# Substitutions in a minibinder against KdsC phosphatase

The binder covers an exposed β-strand and the neighboring aspartate-rich loops of its target, an archaeal 3-deoxy-D-manno-octulosonate 8-phosphate phosphatase, KdsC. All structures and outcomes here are computed predictions, untested by experiment.

Target sequence: MIEWPKEWAPISKEQLKIFSKIKLIIFDVDGVFTDGTIIRDEKGIEQRTFSVIDGHGISRLKNLGILVGAVSREPSEITKSRMKKLKIDEIHIGSDDKSITVKEILKRRKIDTNDVAFMGDDIPDLRAFNEVGIKLAPANAQPQVRNQSDWITLASGGHGAVREVCEVIIHSVEFSRQSD

Starting 67-residue minibinder: MEVVARTEGNVVVLEGAAGKLWVEPSLSDLSVLRTEANRRAVARRAILYYRRHFNAPDAELVFEEDR

Predicted complex (target, then binder):
Amino acid sequence: MIEWPKEWAPISKEQLKIFSKIKLIIFDVDGVFTDGTIIRDEKGIEQRTFSVIDGHGISRLKNLGILVGAVSREPSEITKSRMKKLKIDEIHIGSDDKSITVKEILKRRKIDTNDVAFMGDDIPDLRAFNEVGIKLAPANAQPQVRNQSDWITLASGGHGAVREVCEVIIHSVEFSRQSD
Amino acid sequence: MEVVARTEGNVVVLEGAAGKLWVEPSLSDLSVLRTEANRRAVARRAILYYRRHFNAPDAELVFEEDR
Repeated sequence: MIEWPKEWAPISKEQLKIFSKIKLIIFDVDGVFTDGTIIRDEKGIEQRTFSVIDGHGISRLKNLGILVGAVSREPSEITKSRMKKLKIDEIHIGSDDKSITVKEILKRRKIDTNDVAFMGDDIPDLRAFNEVGIKLAPANAQPQVRNQSDWITLASGGHGAVREVCEVIIHSVEFSRQSD
Repeated sequence: MEVVARTEGNVVVLEGAAGKLWVEPSLSDLSVLRTEANRRAVARRAILYYRRHFNAPDAELVFEEDR
């Protein structure tokens, strides 16, 4: 019997087994860490809003030895600064092709595609989905992305979706330990 | 100081004497701007940033539709 709160998306015993093997989780930024809203001024300075609860989830994952990555197409010093503050292990802000970036990370770190998850919200993220074994999306992701996802959070991007993923991975590791 | 919120396509614009902001929701969720309630919510979050960004603590949000 799985003690998993109803506020978070349901997960099967089969998925718990698969998720327990995750060594690396890579997040898109806009629409995942944020709700996708960008505020610009006349000088072109951009602002984004990040959720504090996501940072706590990332810290908990890192304490289990699970690597965390962040990729974004838009160059943003605010985003880079936030990812550095969160101590993200792989920071790739301003990446034109996320599939190439994911391939390079996996090669350098010698991580099997089956042990890697990617969370994205929009059609360009589907390229990154092709490079990982576990495909994740927030509640407010585009239908095409949700349809190809293995697990979809109940929370939306910028509103706890990253935290929910962190917690399901932690739960999966705990479940695996109890089953052994 | 009056800051007028209006919609320009997929963007909410806040414009006042201190400056102008374009508030762009994610392209993946264009439905956010379909309802008046959502457009107003977007603007209400943005006026807080407007006040700080332009050092205009007295800026007051007014919706173009209410004028």

Each trial alters, and is compared with, the parent sequence, meaning the best design so far.

## Trial 1: Y49M

Y49, in the binder's helix, rests against target I39 and Q47. What happens with methionine there?

Predicted binding is essentially unchanged, and Y49 stays. M49 still touches I39 while binder H53 takes over the contact with Q47, perhaps compensating for the missing ring.

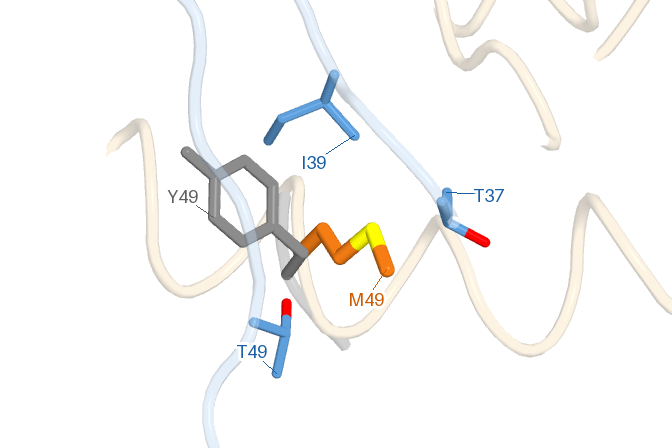
Y49M near target I39, with the old side chain gray, the new one orange and target residues blue. Dashes in these pictures mark polar contacts in a single prediction; the discussion ignores those that don't recur across predictions.

## Trial 2: W22Y/S26H

Binder strand residue W22 pairs backbones with target R40 and touches R40, D41 and E42; loop residue S26 touches target G36. How do tyrosine and histidine compare?

The modelled interface is about as good, and neither is kept. Y22 reproduces tryptophan's contacts, suggesting that either ring serves. H26 adds a hydrogen bond to target D121 without evident benefit.

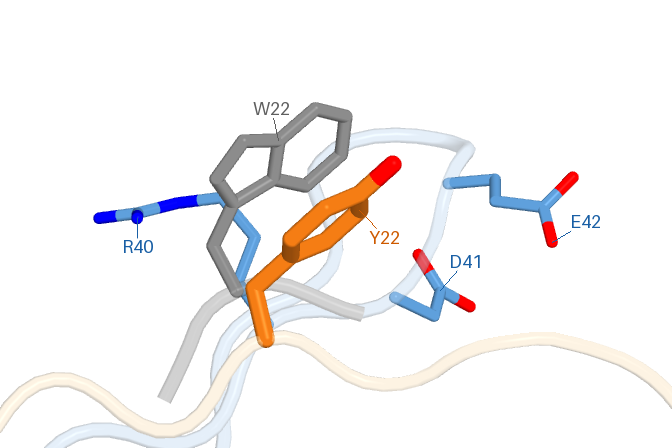
W22Y beside target R40, D41 and E42.

## Trial 3: E24P/D29L

Binder strand residue E24 pairs backbones with target I38 and forms a salt bridge with R40; loop residue D29 has no steady partner. What follows from removing both charges?

Predicted binding stays level, so the parent sequence stands. P24 keeps the backbone bond but loses the salt bridge, while L29 meets target D30, G36 and D122. Gains and losses may cancel.

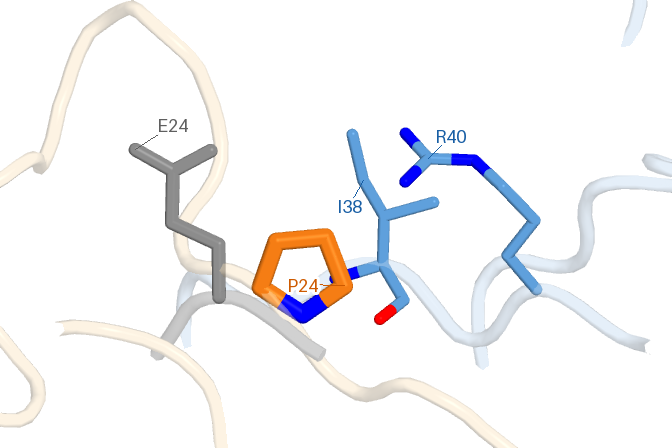
E24P beside target I38 and R40.

## Trial 4: D29S

What if the binder's unengaged D29 becomes serine instead?

The modelled interface improves, and D29S is carried forward. The pose shifts, and S29 touches target G36 and hydrogen-bonds to D121 and the backbone of D30. A small hydroxyl donor probably suits this acidic patch better than a repelled carboxylate or leucine's nonpolar side chain.

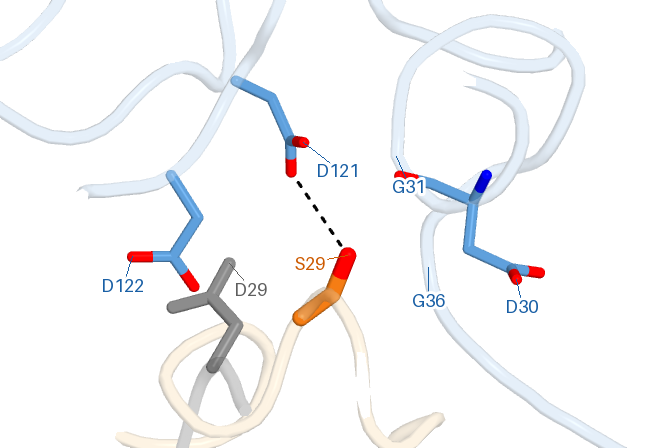
D29S near target D30, G36 and D121, with the old binder laid onto the new pose.

## Trial 5: E24D

Binder E24 engages target I38 and R40. What does shortening it while preserving its charge do?

Predicted binding is weaker, and E24 stays. D24 keeps both the backbone bond and the salt bridge, but binder S26 loses target D30, G36 and I38, with L27 taking over D30 and G36. The shorter side chain may displace the adjoining loop.

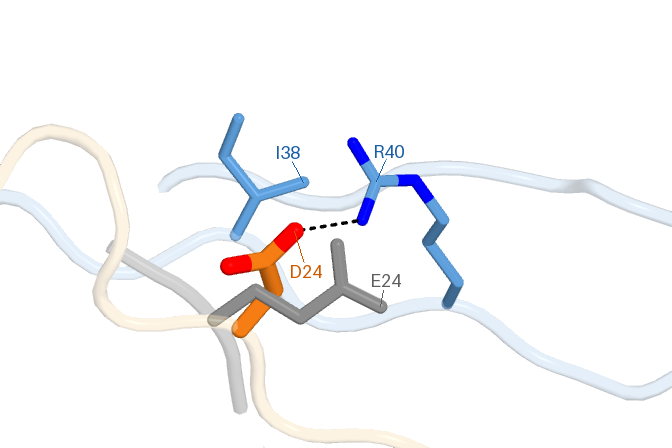
E24D beside target I38 and R40.

## Trial 6: R45Q

Binder helix residue R45 forms a salt bridge with target D35 and a hydrogen bond with H159. How does glutamine fare?

The substitution is computed to be neutral and is not kept. Q45 merely touches H159, suggesting that arginine's polar bonds add little net benefit.

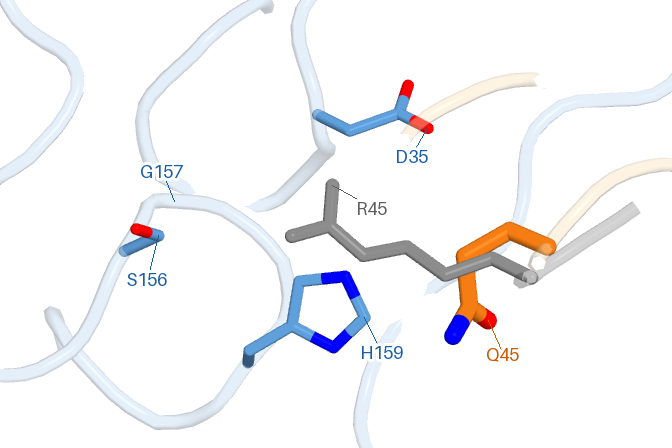
R45Q near target D35 and H159.

## Trial 7: E24T/V42Y

Binder E24 bonds to target I38 and R40, and helix residue V42 touches target T37. What do threonine and tyrosine bring?

Predicted binding is about the same, leaving the parent sequence in place. Y42 hydrogen-bonds to the target's D35 backbone, but the salt bridges from binder positions 24 and 45 disappear, possibly offsetting that gain.

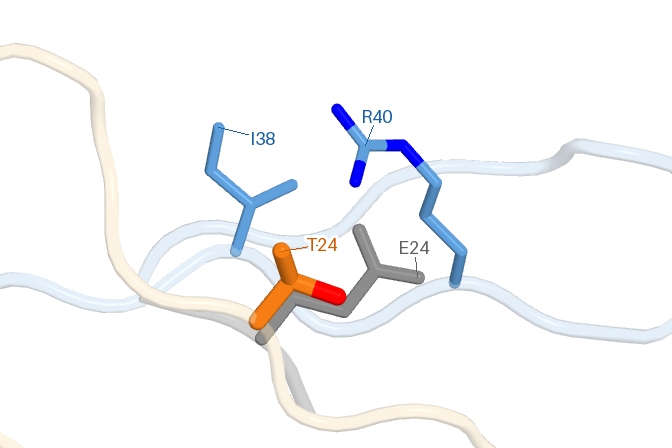
E24T beside target I38 and R40.

## Trial 8: K20H/S26H

Binder strand residue K20 touches target E42, while S26 lies against target D30 and I38 and pairs backbones with G36. What if both become histidine?

The modelled interface deteriorates, and both are dropped. H20 retains E42. H26 hydrogen-bonds to target D30 and E74, but binder L27 loses E74 and S29 loses its bond to D30. Histidine, tolerated at 26 before the pose shifted, may now crowd the loop, though K20H could also contribute.

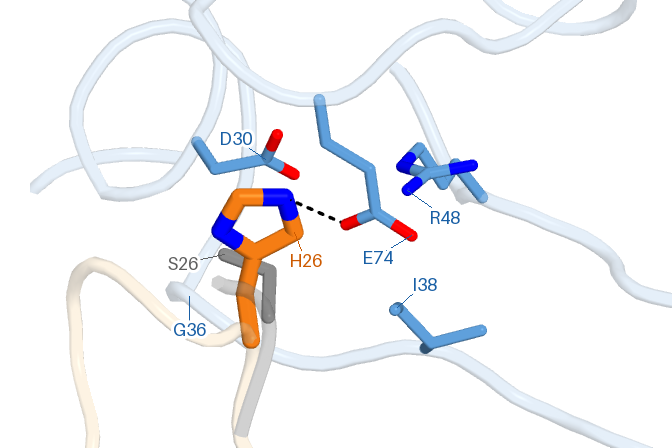
S26H among target D30, G36, I38 and E74.

## Trial 9: E24L/P25K

Next to binder E24, with its salt bridge to target R40, P25 only grazes target G36 and T37. How do leucine and lysine perform?

Predicted binding is effectively unchanged, and neither is adopted. L24 keeps the backbone bond to target I38 and leans on R40, while K25 makes little contact. The salt bridge again appears dispensable.

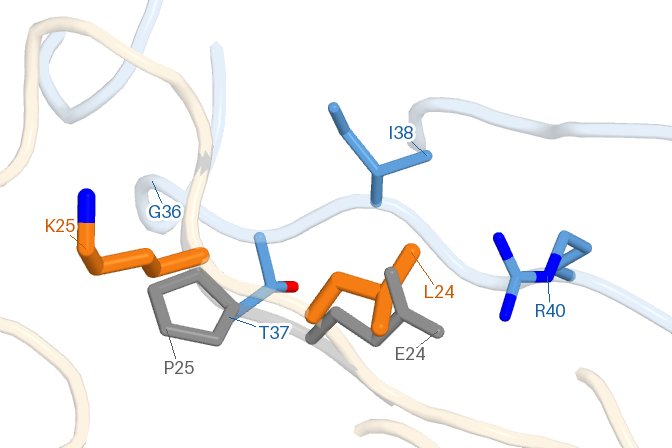
E24L/P25K near target G36, T37, I38 and R40.

## Trial 10: S28D

Binder loop residue S28 only brushes target D30, E74, D121 and D122. What happens when it too becomes acidic?

Predicted binding is stronger, and S28D joins the parent sequence. The aspartate forms salt bridges with target R73 and K98 and hydrogen-bonds to S72 and the R73 backbone. Neighboring binder residues gain hydrogen bonds too. Together these apparently outweigh repulsion from the target's nearby D28 and D30.

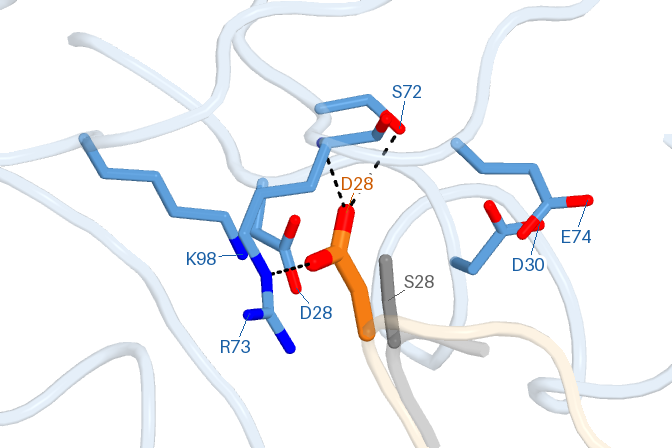
S28D among target D28, D30, S72, R73 and K98.

## Trial 11: L27A/L30P

In the binder loop, L27 touches target E74 and bonds through its backbone to R73 and E74; the L30 backbone bonds to target D122. What do alanine and proline do?

The pair is computed to be favorable and is kept. A27 retains E74 but loses the R73 bond, while P30 trades its hydrogen bond for close contact with target D122 and P124. Proline may stiffen the loop in a useful shape, although neither substitution is tested alone.

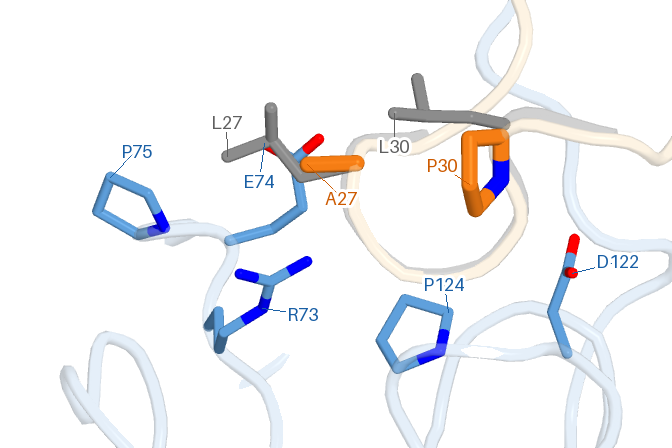
L27A/L30P near target R73, E74, D122 and P124.

## Trial 12: D28R/H53Y

Binder D28 pairs with target R73 and K98, and helix residue H53 hydrogen-bonds to target D41. What is the effect of arginine and tyrosine?

Predicted binding is greatly reduced, and both are rejected. Y53 preserves histidine's contacts, whereas R28 loses the salt bridges and puts positive charge beside R73. Binder S26 and A27 also lose hydrogen bonds. Charge reversal is the likelier cause, though it is not isolated.

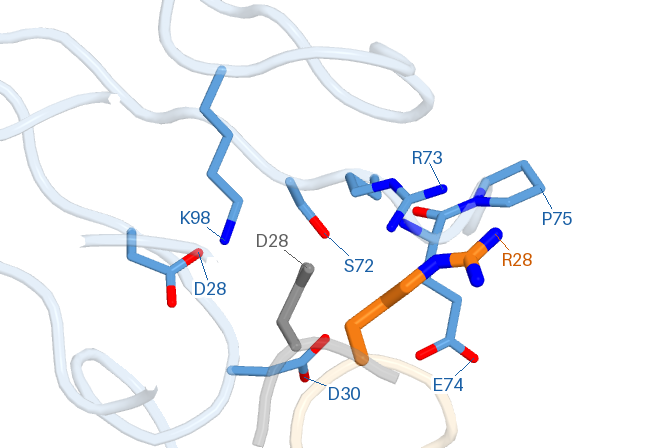
D28R among target D30, R73, E74 and K98.

## Trial 13: S26N

Binder S26 now hydrogen-bonds to target D30, besides contacting G36 and I38. How does asparagine compare?

The modelled interface deteriorates sharply, so S26 stays. N26 bonds to target E74 instead of D30, and binder A27 loses its hold on E74. As in trial 8, a larger side chain that reaches E74 seems to dislodge its neighbor.

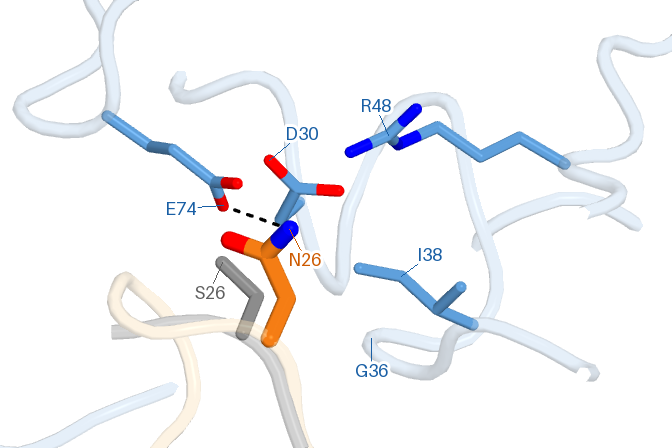
S26N among target D30, G36, I38 and E74.

## Trial 14: R45Q

Binder R45 still bonds to target D35 and H159. What does glutamine do now that the loop has changed?

Predicted binding is again unchanged, and R45 remains. Q45 keeps only a contact with H159, supporting the inference that these bonds matter little.

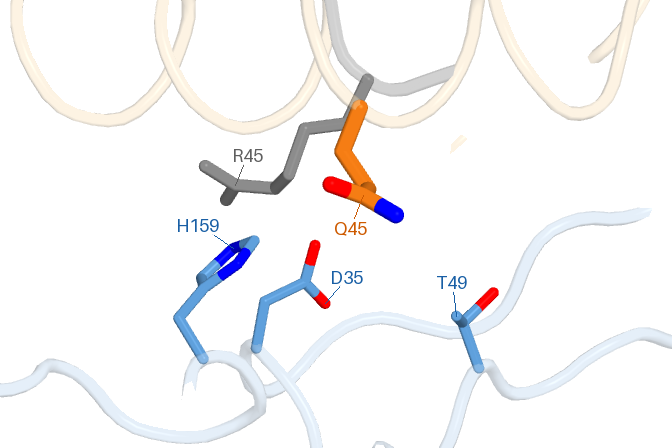
R45Q near target D35, T49 and H159.

## Trial 15: A27Q/V42R

Binder A27 touches target E74 and bonds to it through the backbone, while V42 touches target T37. What comes of longer, polar side chains at both?

Predicted binding is improved, and both are kept. Q27 holds E74 and adds hydrogen bonds with target R73. R42 retains T37 and gains a salt bridge to target D35 and a bond to its backbone. Extra reach plausibly helps at either site, but their contributions cannot be separated.

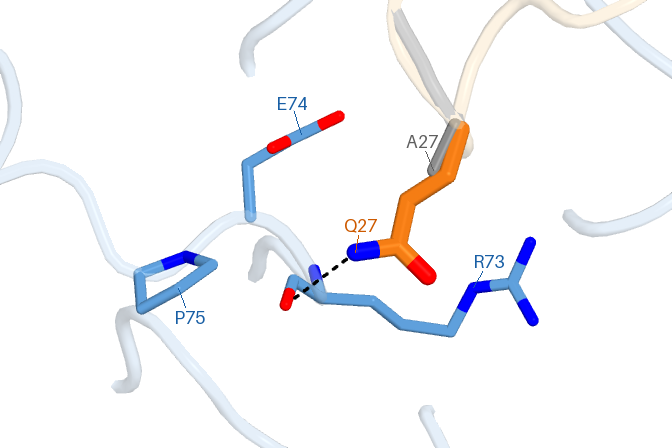
A27Q beside target R73, E74 and P75.

## The resulting design

The best design overall carries L27Q/S28D/D29S/L30P/V42R. Its interface is modelled with confidence, and its predicted binding is far stronger than the starting design's.

Final sequence: MEVVARTEGNVVVLEGAAGKLWVEPSQDSPSVLRTEANRRARARRAILYYRRHFNAPDAELVFEEDR

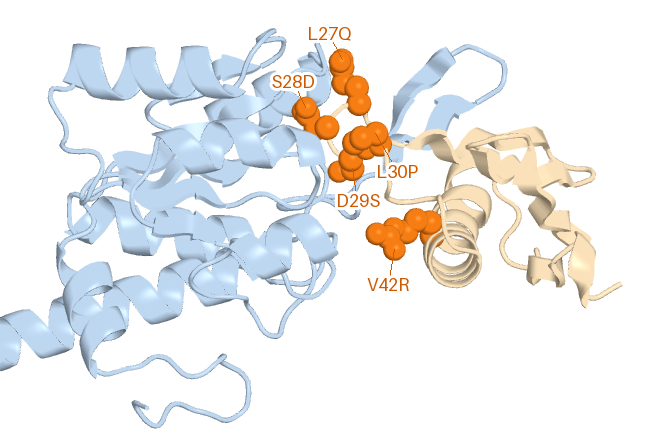
The final complex, with the target pale blue, the binder pale orange and side chains that differ from the start as orange spheres.

## What this target wants

The predictions favor a binder strand whose backbone at positions 22 and 24 pairs with target R40 and I38, followed by a closely fitted loop. That loop does best with a small serine at 26, aspartate at 28 facing target R73 and K98, and serine at 29 donating to the acidic patch. Glutamine at 27, proline at 30 and arginine at helix position 42 are also favored, though only on evidence from paired substitutions.

Binder positions 22, 45 and 49 tolerate the alternatives tried, and 24 accepts several uncharged residues alongside other changes. The predictions argue against aspartate at 24, larger side chains at 26 in the fitted loop and, probably, positive charge at 28.